A nanobody against a PemK/MazF family toxin

Our target is a PemK/MazF family toxin from a type II toxin-antitoxin system of the Haloarculaceae. The site we are looking at combines a helical stretch near its C-terminus with neighbouring strands and loops.

Here is the target sequence: MFALQQRDVVNLSYDPYRASGTRSAVVIDGMKTPNHPNIGRIYSLVTITKDSSGQYAQHDWTVPLPKDRTQEGKPSLKNDSVITPWGTFNVAPADIDGQYTRLSDNGMKRILLAFKRMLLDDVNTE

And here is the starting nanobody: QVQLQESGGGLVQAGGSLRLSCAASGRTDSITAVAWFRQTPGKEREFVAAIVLAIGLTLYADSVKGRLTISRGNAKNTVSLQMNVLKPDDTAVYYCAAYIFKGPKKPVYWGQGTQVTVSS

Predicted starting complex, target first:
């Protein structure tokens, strides 16, 4: 099993936000060992979700993932796929069901910008 | 819900270092991110650094990259801002902010601020 890297797109065998189903996500940070005695190696991920209604894409701090944000020569994601930066989580390597694509550098930069926008937008209007 | 208390500010000579701390109490398990902002009189708060707690992702303003480091603190429910090679332009009130995301909603809680003064 090859170690996963930042920008890898993976599928989980479960959905951390729902009682059933699977979850696609982007690896934000490669495998690491947290400073906690009962937690082994993990990957840190950010959620990909379907936005068929367009409700999430209207926020400046989501990241649509059209085919040009996938690395050249890798499979595309569906056009209604978005990153929701509020959906971050850690998983054990065993929970990853597979890697099926990889984002471009531009796709990854937009995710990092989205985290910045999520933290900064409207903070001074309060 | 969430209360924040900054500490570690003070007067320091240019080139010196300070370590700010942000201690959280209340519903601390709901906090998803912590950021530091700073403000000088007559200006809006300026973003300095942030950490997304679950995944450890850090973000920095361009003006502070390489000099300031945000991290989880050693004490429970704390986040630290290590400030090195301080310049007079770093003089400001530093605020921590805690984010509790509920989907696209983002309630934000602010501390009272701590003064950092960098003498030339």
């Amino acid at each position: 099993m090859f170690a996963l890297q930042q920008r890898d797109v993976v599928n989980l065998s479960y959905d951390p936000y729902r009682a059933s189903g699977t979850r696609s996500a982007v690896v934000i940070d490669g495998m690491k060992t947290p400073n906690h005695p009962n937690i082994g190696r993990i990957y840190s991920l950010v959620t990909i979700t379907k936005d068929s209604s367009g409700q999430y894409a209207q926020h400046d701090w989501t990241v649509p993932l059209p085919k040009d944000r996938t690395q050249e020569g890798k499979p595309s994601l569906k056009n209604d796929s978005v990153i929701t930066p509020w959906g971050t989580f850690n998983v054990a390597p065993a929970d990853i069901d597979g890697q099926y694509t990889r984002l471009s550098d531009n796709g990854m930069k937009r995710i990092l910008l989205a985290f910045k926008r999520m933290l900064l937008d409207d903070v001074n209007t309060e | 819900q969430v209360q924040l208390q900054e500490s570690g500010g003070g007067l320091v000579q240019a080139g010196g270092s300070l370590r700010l701390s942000c201690a959280a109490s209340g519903r601390t398990d709901s906090i998803t991110a912590v950021a530091w902002f700073r403000q000088t009189p007559g200006k809006e708060r300026e973003f300095v650094a942030a950490i997304v707690l679950a995944i450890g992702l850090t973000l920095y303003a361009d003006s502070v990259k390489g000099r300031l480091t945000i991290s989880r603190g050693n004490a429970k429910n704390t986040v630290s801002l290590q400030m090195n090679v301080l310049k007079p332009d770093d003089t400001a009130v530093y605020y921590c902010a805690a984010y509790i995301f509920k989907g696209p909603k983002k309630p934000v809680y602010w501390g009272q601020g701590t003064q950092v003064t960098v003498s030339s």

Every structure and binding effect that follows comes from computation, and none from laboratory measurement. Residues are numbered sequentially along each chain, without an antibody numbering scheme.

At the outset, the nanobody's CDR2 lies by the target's Thr88, Asn90 and Phe115, its CDR3 by Trp86, Met118 and Leu119, and its framework by Leu120 and Val123. We compare each variant with the parent, meaning the best design so far. Substituted residues always belong to the nanobody, and the partners they touch belong to the target.

Variant 1. We begin with Ala54→Tyr/Ile55→Ser/Leu57→Tyr/Val108→Ile. In CDR2, the Ala54 backbone hydrogen-bonds to Asn90, Ile55 rests against Ser44 and Thr88 with its backbone bonded to Lys32, and Leu57 meets Leu112 and Phe115. Val108, in CDR3, has no consistent partner. This variant is expected to be a weaker binder. Tyr54 reaches Thr88 and Ile108 grazes Val123, but Ser55 makes only backbone hydrogen bonds and Tyr57 loses Phe115. Reduced nonpolar contact may be the cost.

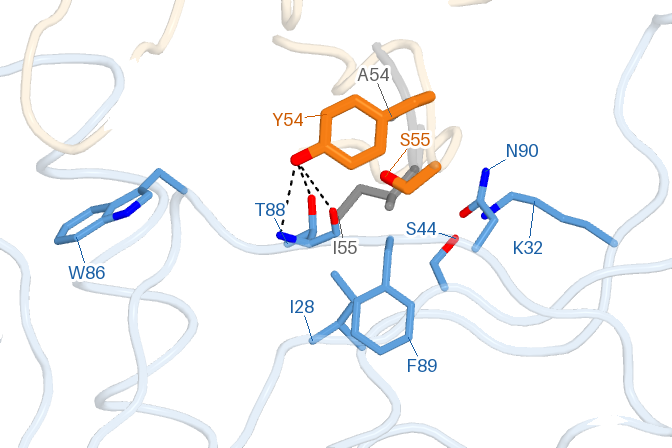
Ile55→Ser and Ala54→Tyr near the target's Lys32, Ser44, Thr88 and Asn90, with old side chains gray, new ones orange and target residues blue. Here and below, any dashes link polar atoms that lie close in one sampled model; the text counts only contacts that most of the models share.

Variant 2. Ile55→Val/Tyr99→Asn shortens the CDR2 side chain beside Ser44 and Thr88, and replaces a CDR3 ring that lies against Leu119 and hydrogen-bonds to its backbone. The predicted effect is strongly negative, and no reliable complex emerges. Both substitutions remove nonpolar surface, and either could be responsible. We keep the parent.

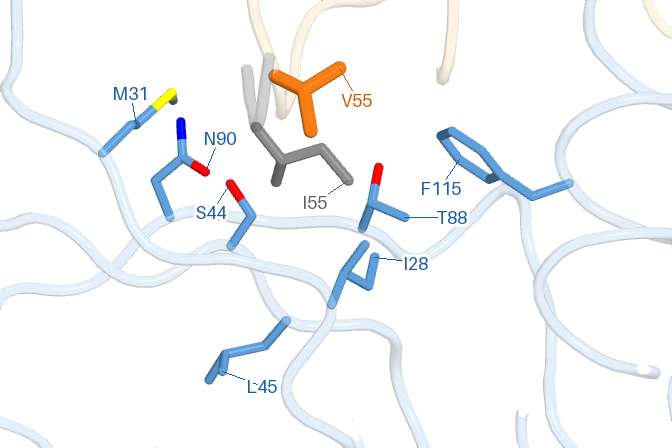
Ile55→Val with the target's Ile28, Ser44, Thr88 and Phe115.

Variant 3. Next comes Ala33→Pro/Val52→Leu/Tyr99→Asp/Pro104→His. Ala33 in CDR1 brushes Leu119, Val52 in CDR2 brushes Thr88 and Phe115, Tyr99 holds Leu119, and Pro104 in CDR3 sits against His59 and Trp86. The combination is predicted to impair binding severely, leaving its placement uncertain. A carboxylate seems ill suited to a leucine and its backbone carbonyl, though moving prolines could also disturb the loops.

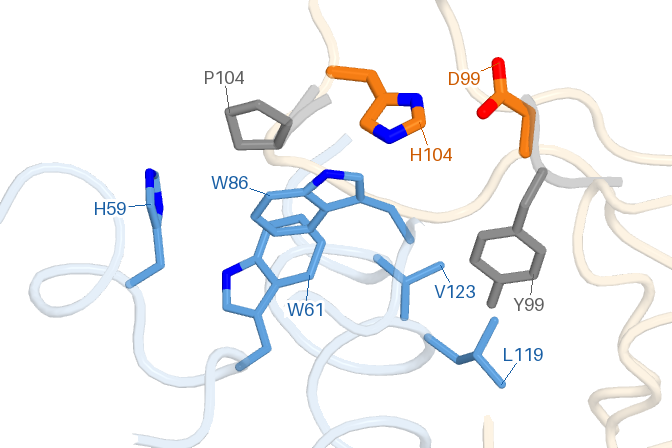
Pro104→His and Tyr99→Asp, overlaid on the parent's pose, near the target's His59, Trp86 and Leu119.

Variant 4. Now take Ala50→Ile/Ile55→Val/Gly103→Arg/Pro104→Arg. Ala50 in CDR2 just reaches Leu119, Ile55 lies by Ser44 and Thr88, Gly103 skims Trp86, and Pro104 meets His59 and Trp86. We expect a much weaker binder, with no dependable binding geometry. Adjacent arginines may crowd the CDR3 turn, but valine at 55 also appears in variant 2, so the cause stays open.

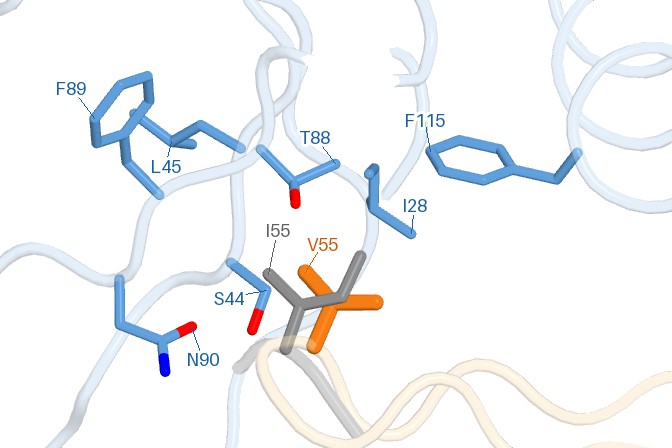
Ile55→Val among the target's Ile28, Ser44, Thr88 and Asn90.

Variant 5. Phe101→Ile/Lys106→Arg stays within CDR3. Phe101 lies against Trp86 and Met118, while Lys106 hydrogen-bonds to the backbone of Met118 and Asp121. The pair is predicted to improve binding and becomes the parent. Ile101 keeps the same partners. Arg106 retains the backbone bonds, adds contact with Trp61 and Val123, and forms a salt bridge with Glu126. Its broad guanidinium group may explain the gain, although neither substitution is tested alone.

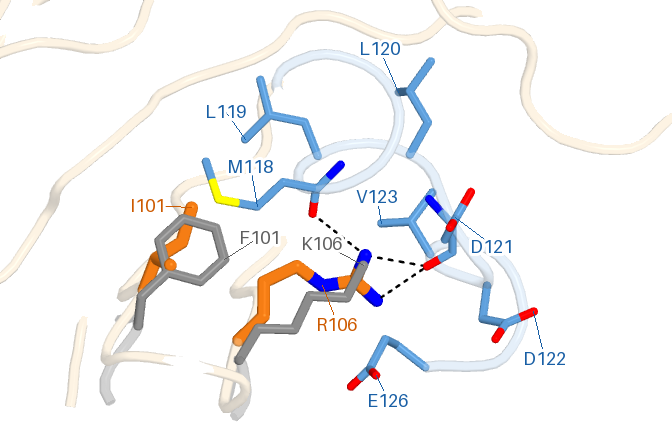
Lys106→Arg and Phe101→Ile with the target's Met118, Asp121, Val123 and Glu126.

Variant 6. Val108→Ala trims a CDR3 side chain that, in this parent, rests against Val123. The predicted effect is large and negative, and the complex can no longer be modelled with confidence. Valine may be needed to cover Val123 or to support the base of the loop.

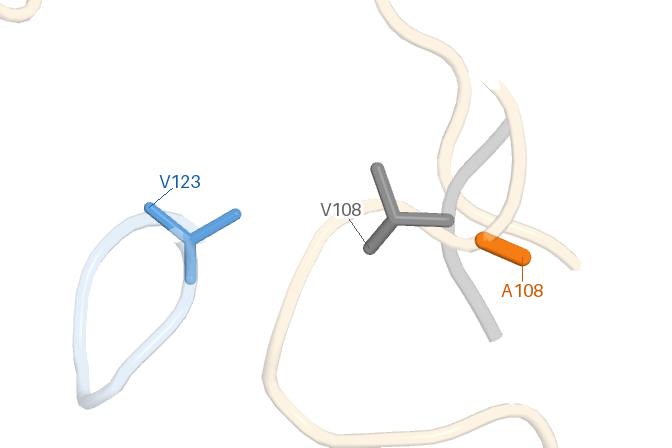
Val108→Ala, overlaid on the parent's pose, beside the target's Val123.

Variant 7. Tyr99→Phe removes just a hydroxyl from the residue that touches Leu119 and Val123 and hydrogen-bonds to the Leu119 backbone. This is predicted to impair binding. The ring keeps its partners but loses the hydrogen bond, and the nanobody's Arg106 now bonds to that backbone instead. The hydroxyl therefore seems useful in this setting.

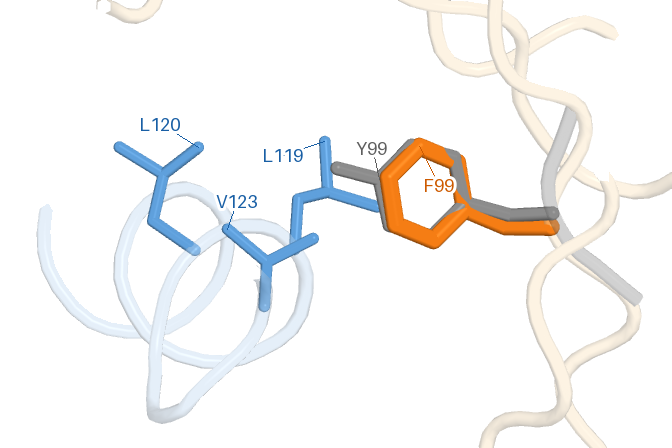
Tyr99→Phe next to the target's Leu119, Leu120 and Val123.

Variant 8. Arg106→Trp replaces the residue that touches Trp61 and Val123, bonds to the Met118 and Asp121 backbone, and pairs with Glu126. The variant is expected to be a far weaker binder. Trp106 finds Trp61, Met118 and the tail from Asn124 to Glu126, but arginine's polar interactions disappear. In the nanobody's framework, Phe37 loses Val123 and Arg45 loses Asn124. The indole probably shifts the target's tail, so its new contacts come at a price.

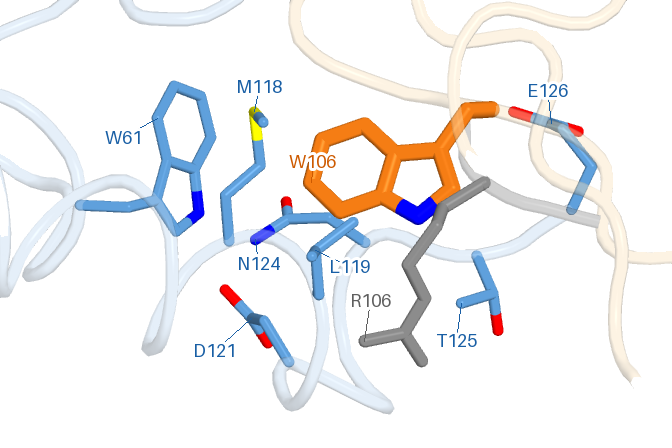
Arg106→Trp with the target's Trp61, Met118, Asn124 and Glu126.

Variant 9. In Gly56→Asn/Lys102→Thr/Arg106→Lys/Pro107→Lys, only Arg106 starts with regular partners: Trp61, Met118, Asp121, Val123 and Glu126. Predicted binding is about the same, so the parent stays. Lys106 lacks the salt bridge but touches Trp61 and bonds to the backbone of Met118, Leu119 and Asp121. Asn56 grazes Lys32, while Thr102 and Lys107 remain unengaged. Either cationic side chain can apparently serve those backbone carbonyls.

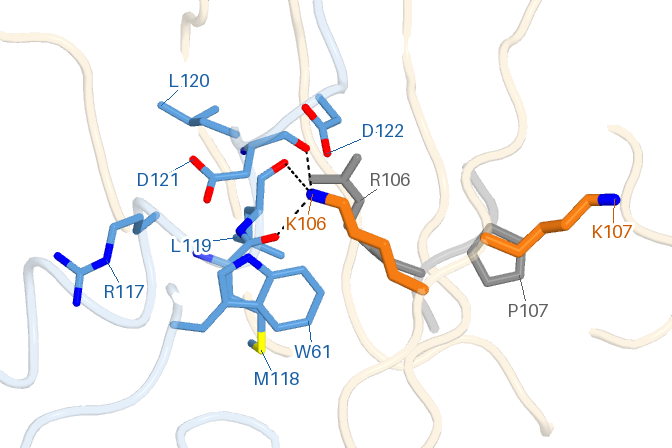
Arg106→Lys and Pro107→Lys near the target's Trp61, Met118, Leu119 and Asp121.

Variant 10. Consider Ala54→Asn/Leu59→Tyr/Tyr99→Ile/Gly103→Ser. Ala54 bonds to Asn90 through its backbone, Leu59 in CDR2 leans on Lys116, Tyr99 engages Leu119 and Val123, and Gly103 skims Trp86. The predicted effect is essentially neutral, and we keep the parent. Ile99 still touches Leu119 but has no hydrogen bond. Meanwhile, Asn54 bonds to Thr88, Tyr59 to the Leu112 backbone and Ser103 to His59. These gains may offset the loss of tyrosine at 99.

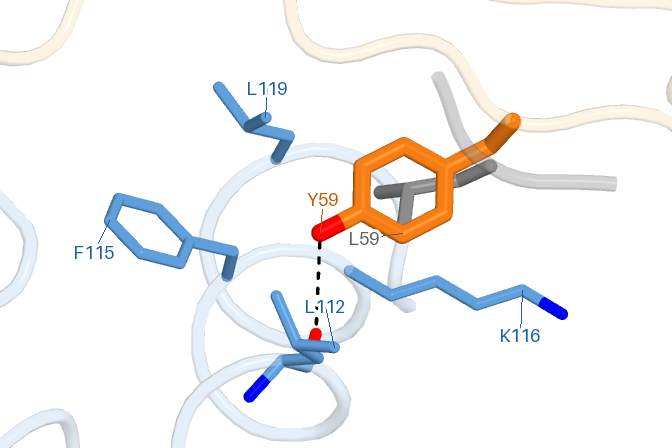
Leu59→Tyr beside the target's Leu112, Phe115 and Lys116.

Variant 11. Pro104→Ser changes a CDR3 residue that here sits against His59. Little change in binding is predicted, and the substitution is not carried forward. Ser104 only brushes Trp61. Elsewhere on the nanobody, Leu57 gains Ile28 and Ile55 loses its bond to Lys32. Proline itself seems dispensable when the replacement is small.

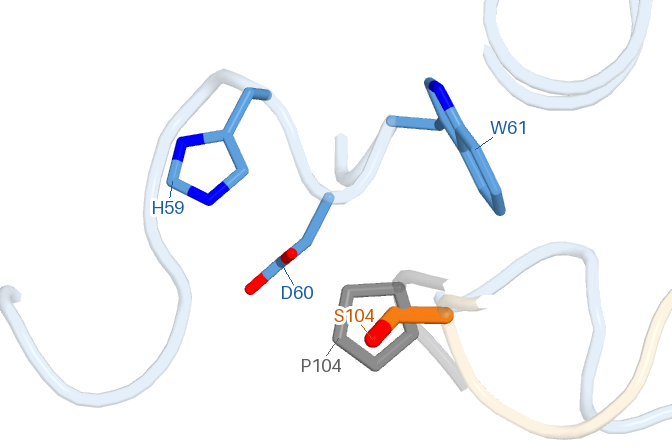
Pro104→Ser near the target's His59, Asp60 and Trp61.

Variant 12. Ile55→Leu/Ile101→Thr/Gly103→Leu/Arg106→Tyr spans CDR2 and CDR3. Ile55 touches Lys32, Ser44, Thr88 and Phe115, Ile101 meets Trp86 and Met118, Gly103 is close to Trp86, and Arg106 bonds to Met118, Asp121 and Glu126. This set is predicted to impair binding greatly and yields no trustworthy arrangement. An uncharged ring at 106 recalls variant 8, but any of the substitutions could contribute.

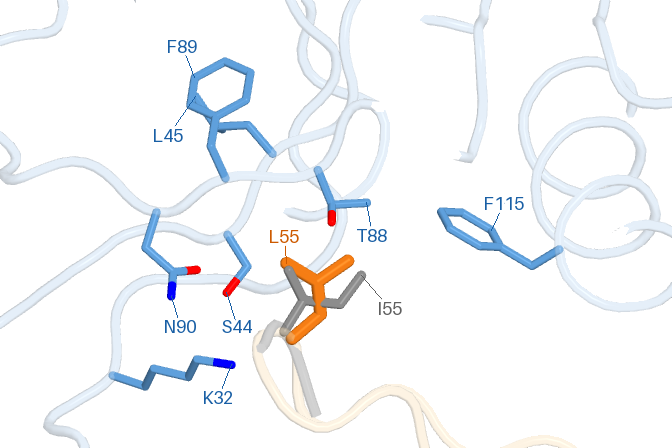
Ile55→Leu, overlaid on the parent's pose, with the target's Lys32, Ser44, Thr88 and Phe115.

Variant 13. We turn to Thr32→Gln/Val52→Ile/Ala54→Thr/Ile101→Phe. Thr32 in CDR1 has no regular partner, Val52 brushes Phe115 and Leu119, Ala54 bonds to Asn90, and Ile101 meets Trp86 and Met118. The result is expected to be a stronger binder and becomes the parent. Gln32 approaches Trp86, Ile52 settles against Phe115, Thr54 adds a hydrogen bond to Thr88, and the restored Phe101 also reaches Leu119. Fuller coverage of the site is a plausible reason, with the credit undivided.

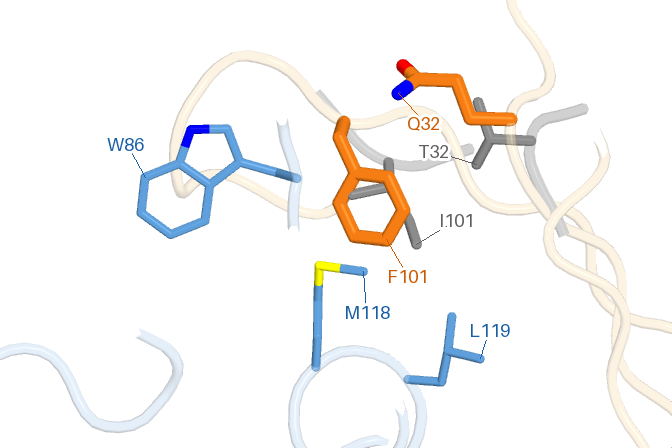
Ile101→Phe and Thr32→Gln with the target's Trp86, Met118 and Leu119.

Variant 14. Tyr99→Trp/Pro104→Gln enlarges both the residue bonded to Leu119 and the one against His59 and Trp86. Here the predicted effect is sharply negative. Yet both replacements keep those partners, and Gln104 even hydrogen-bonds to His59. The nanobody's Glu44 loses Asn124 and its Ile55 loses Phe115, but the contacts do not really explain so large a drop.

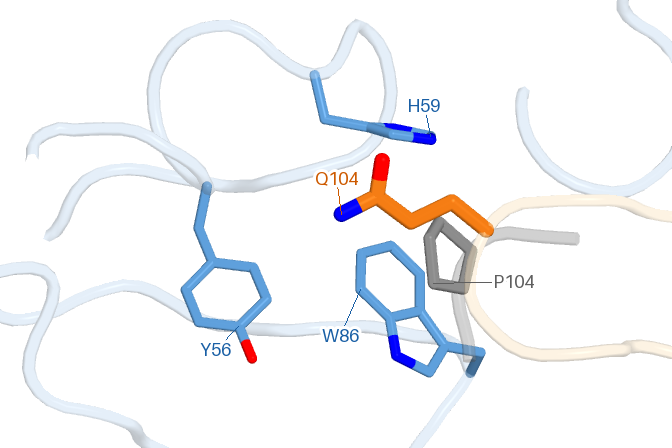
Pro104→Gln beside the target's Tyr56, His59 and Trp86.

Variant 15. Thr54→Ser/Arg106→Leu alters the residue bonded to Thr88 and Asn90, and the one that touches Trp61 and Val123 and bonds to Met118 and Asp121. We expect a weaker binder. Ser54 preserves the hydrogen bonds, whereas Leu106 merely rests against Met118. Framework contacts with the target's Val123 and Asn124 are also lost, as in variant 8. That points to the missing cationic donor at 106 as the likelier cause.

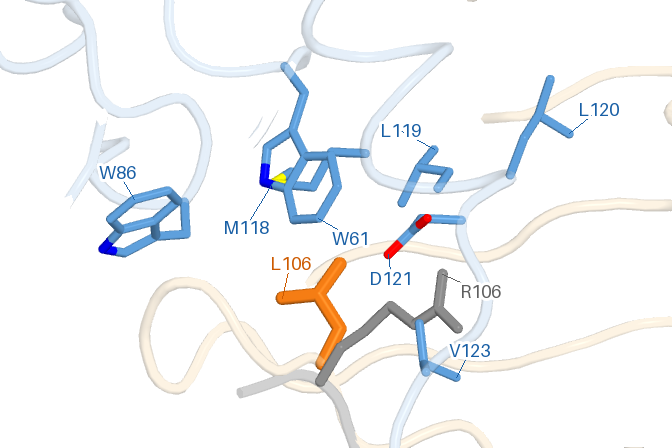
Arg106→Leu with the target's Trp61, Met118, Asp121 and Val123.

Variant 16. Pro107→Lys changes a CDR3 residue with no lasting target contact. It is predicted to improve binding, and we carry it forward. Lys107 only grazes Glu126, but the nanobody's Tyr99 gains Val123, and its Val108 gains Val123 and Glu126. A freer backbone or attraction to the acidic tail may help. The benefit may depend on context, since variant 9 includes this substitution without a net gain.

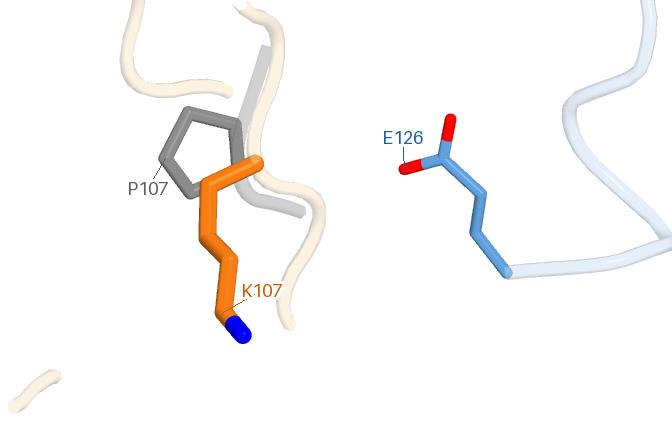
Pro107→Lys near the target's Glu126.

Variant 17. Ala50→His puts a ring where a CDR2 methyl group just reaches Leu119. Predicted binding is largely unchanged, so the parent stands. His50 lies against Leu119, as now does the nanobody's Ala33. There seems to be room here, but filling it with histidine brings no clear benefit.

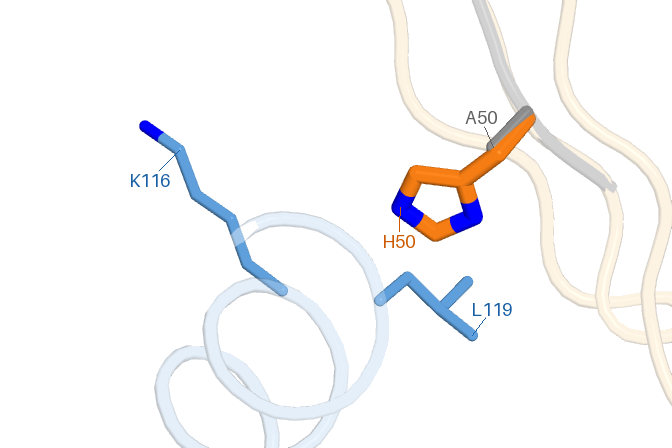
Ala50→His beside the target's Lys116 and Leu119.

The best design overall is variant 16, which carries Thr32→Gln/Val52→Ile/Ala54→Thr/Lys106→Arg/Pro107→Lys relative to the start. It is expected to be a much stronger binder than the starting nanobody, and its interface is modelled with confidence.

Its sequence is: QVQLQESGGGLVQAGGSLRLSCAASGRTDSIQAVAWFRQTPGKEREFVAAIILTIGLTLYADSVKGRLTISRGNAKNTVSLQMNVLKPDDTAVYYCAAYIFKGPKRKVYWGQGTQVTVSS

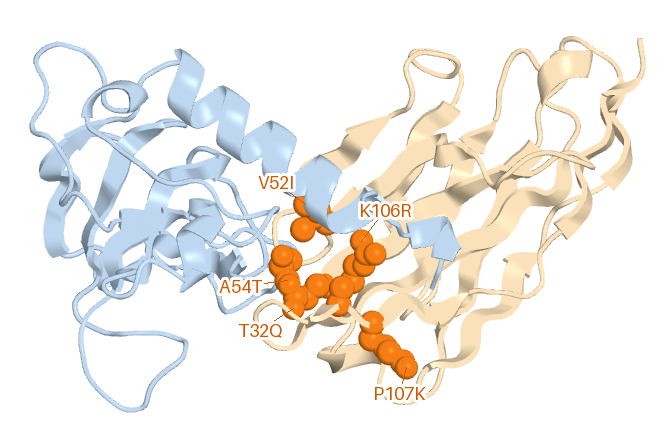
The whole final complex, with the target pale blue, the nanobody pale orange and the side chains that differ from the start as orange spheres.

So what does this target want from a binder? The predictions favor nonpolar cover over its Trp86, Phe115, Met118, Leu119, Leu120 and Val123. The nanobody supplies this through Ile52, Ile55, Leu57, Phe101 and Val108, together with framework Phe37, Phe47 and Trp110, which are never varied. Isoleucine also serves at 101. Every variant that replaces Ile55 fares worse, though always alongside other substitutions.

Around that surface, the predictions favor well-placed hydrogen-bond donors. Position 106 calls for arginine or lysine, facing the target's Met118 and Asp121 backbone. Position 99 suits tyrosine, whose ring and hydroxyl both engage the target's Leu119. A small polar residue such as threonine at 54 can bond to the target's Thr88, and lysine at 107 is favored near its acidic tail.

The predictions argue against aromatic or aliphatic replacements at 106, against shrinking Val108 to alanine, and against losing the hydroxyl at 99 without compensation. More tentatively, they discourage small polar residues at 99 and large ones at 104. They also favor preserving the framework's hold on the target's Val123 and Asn124 over adding contacts at its expense.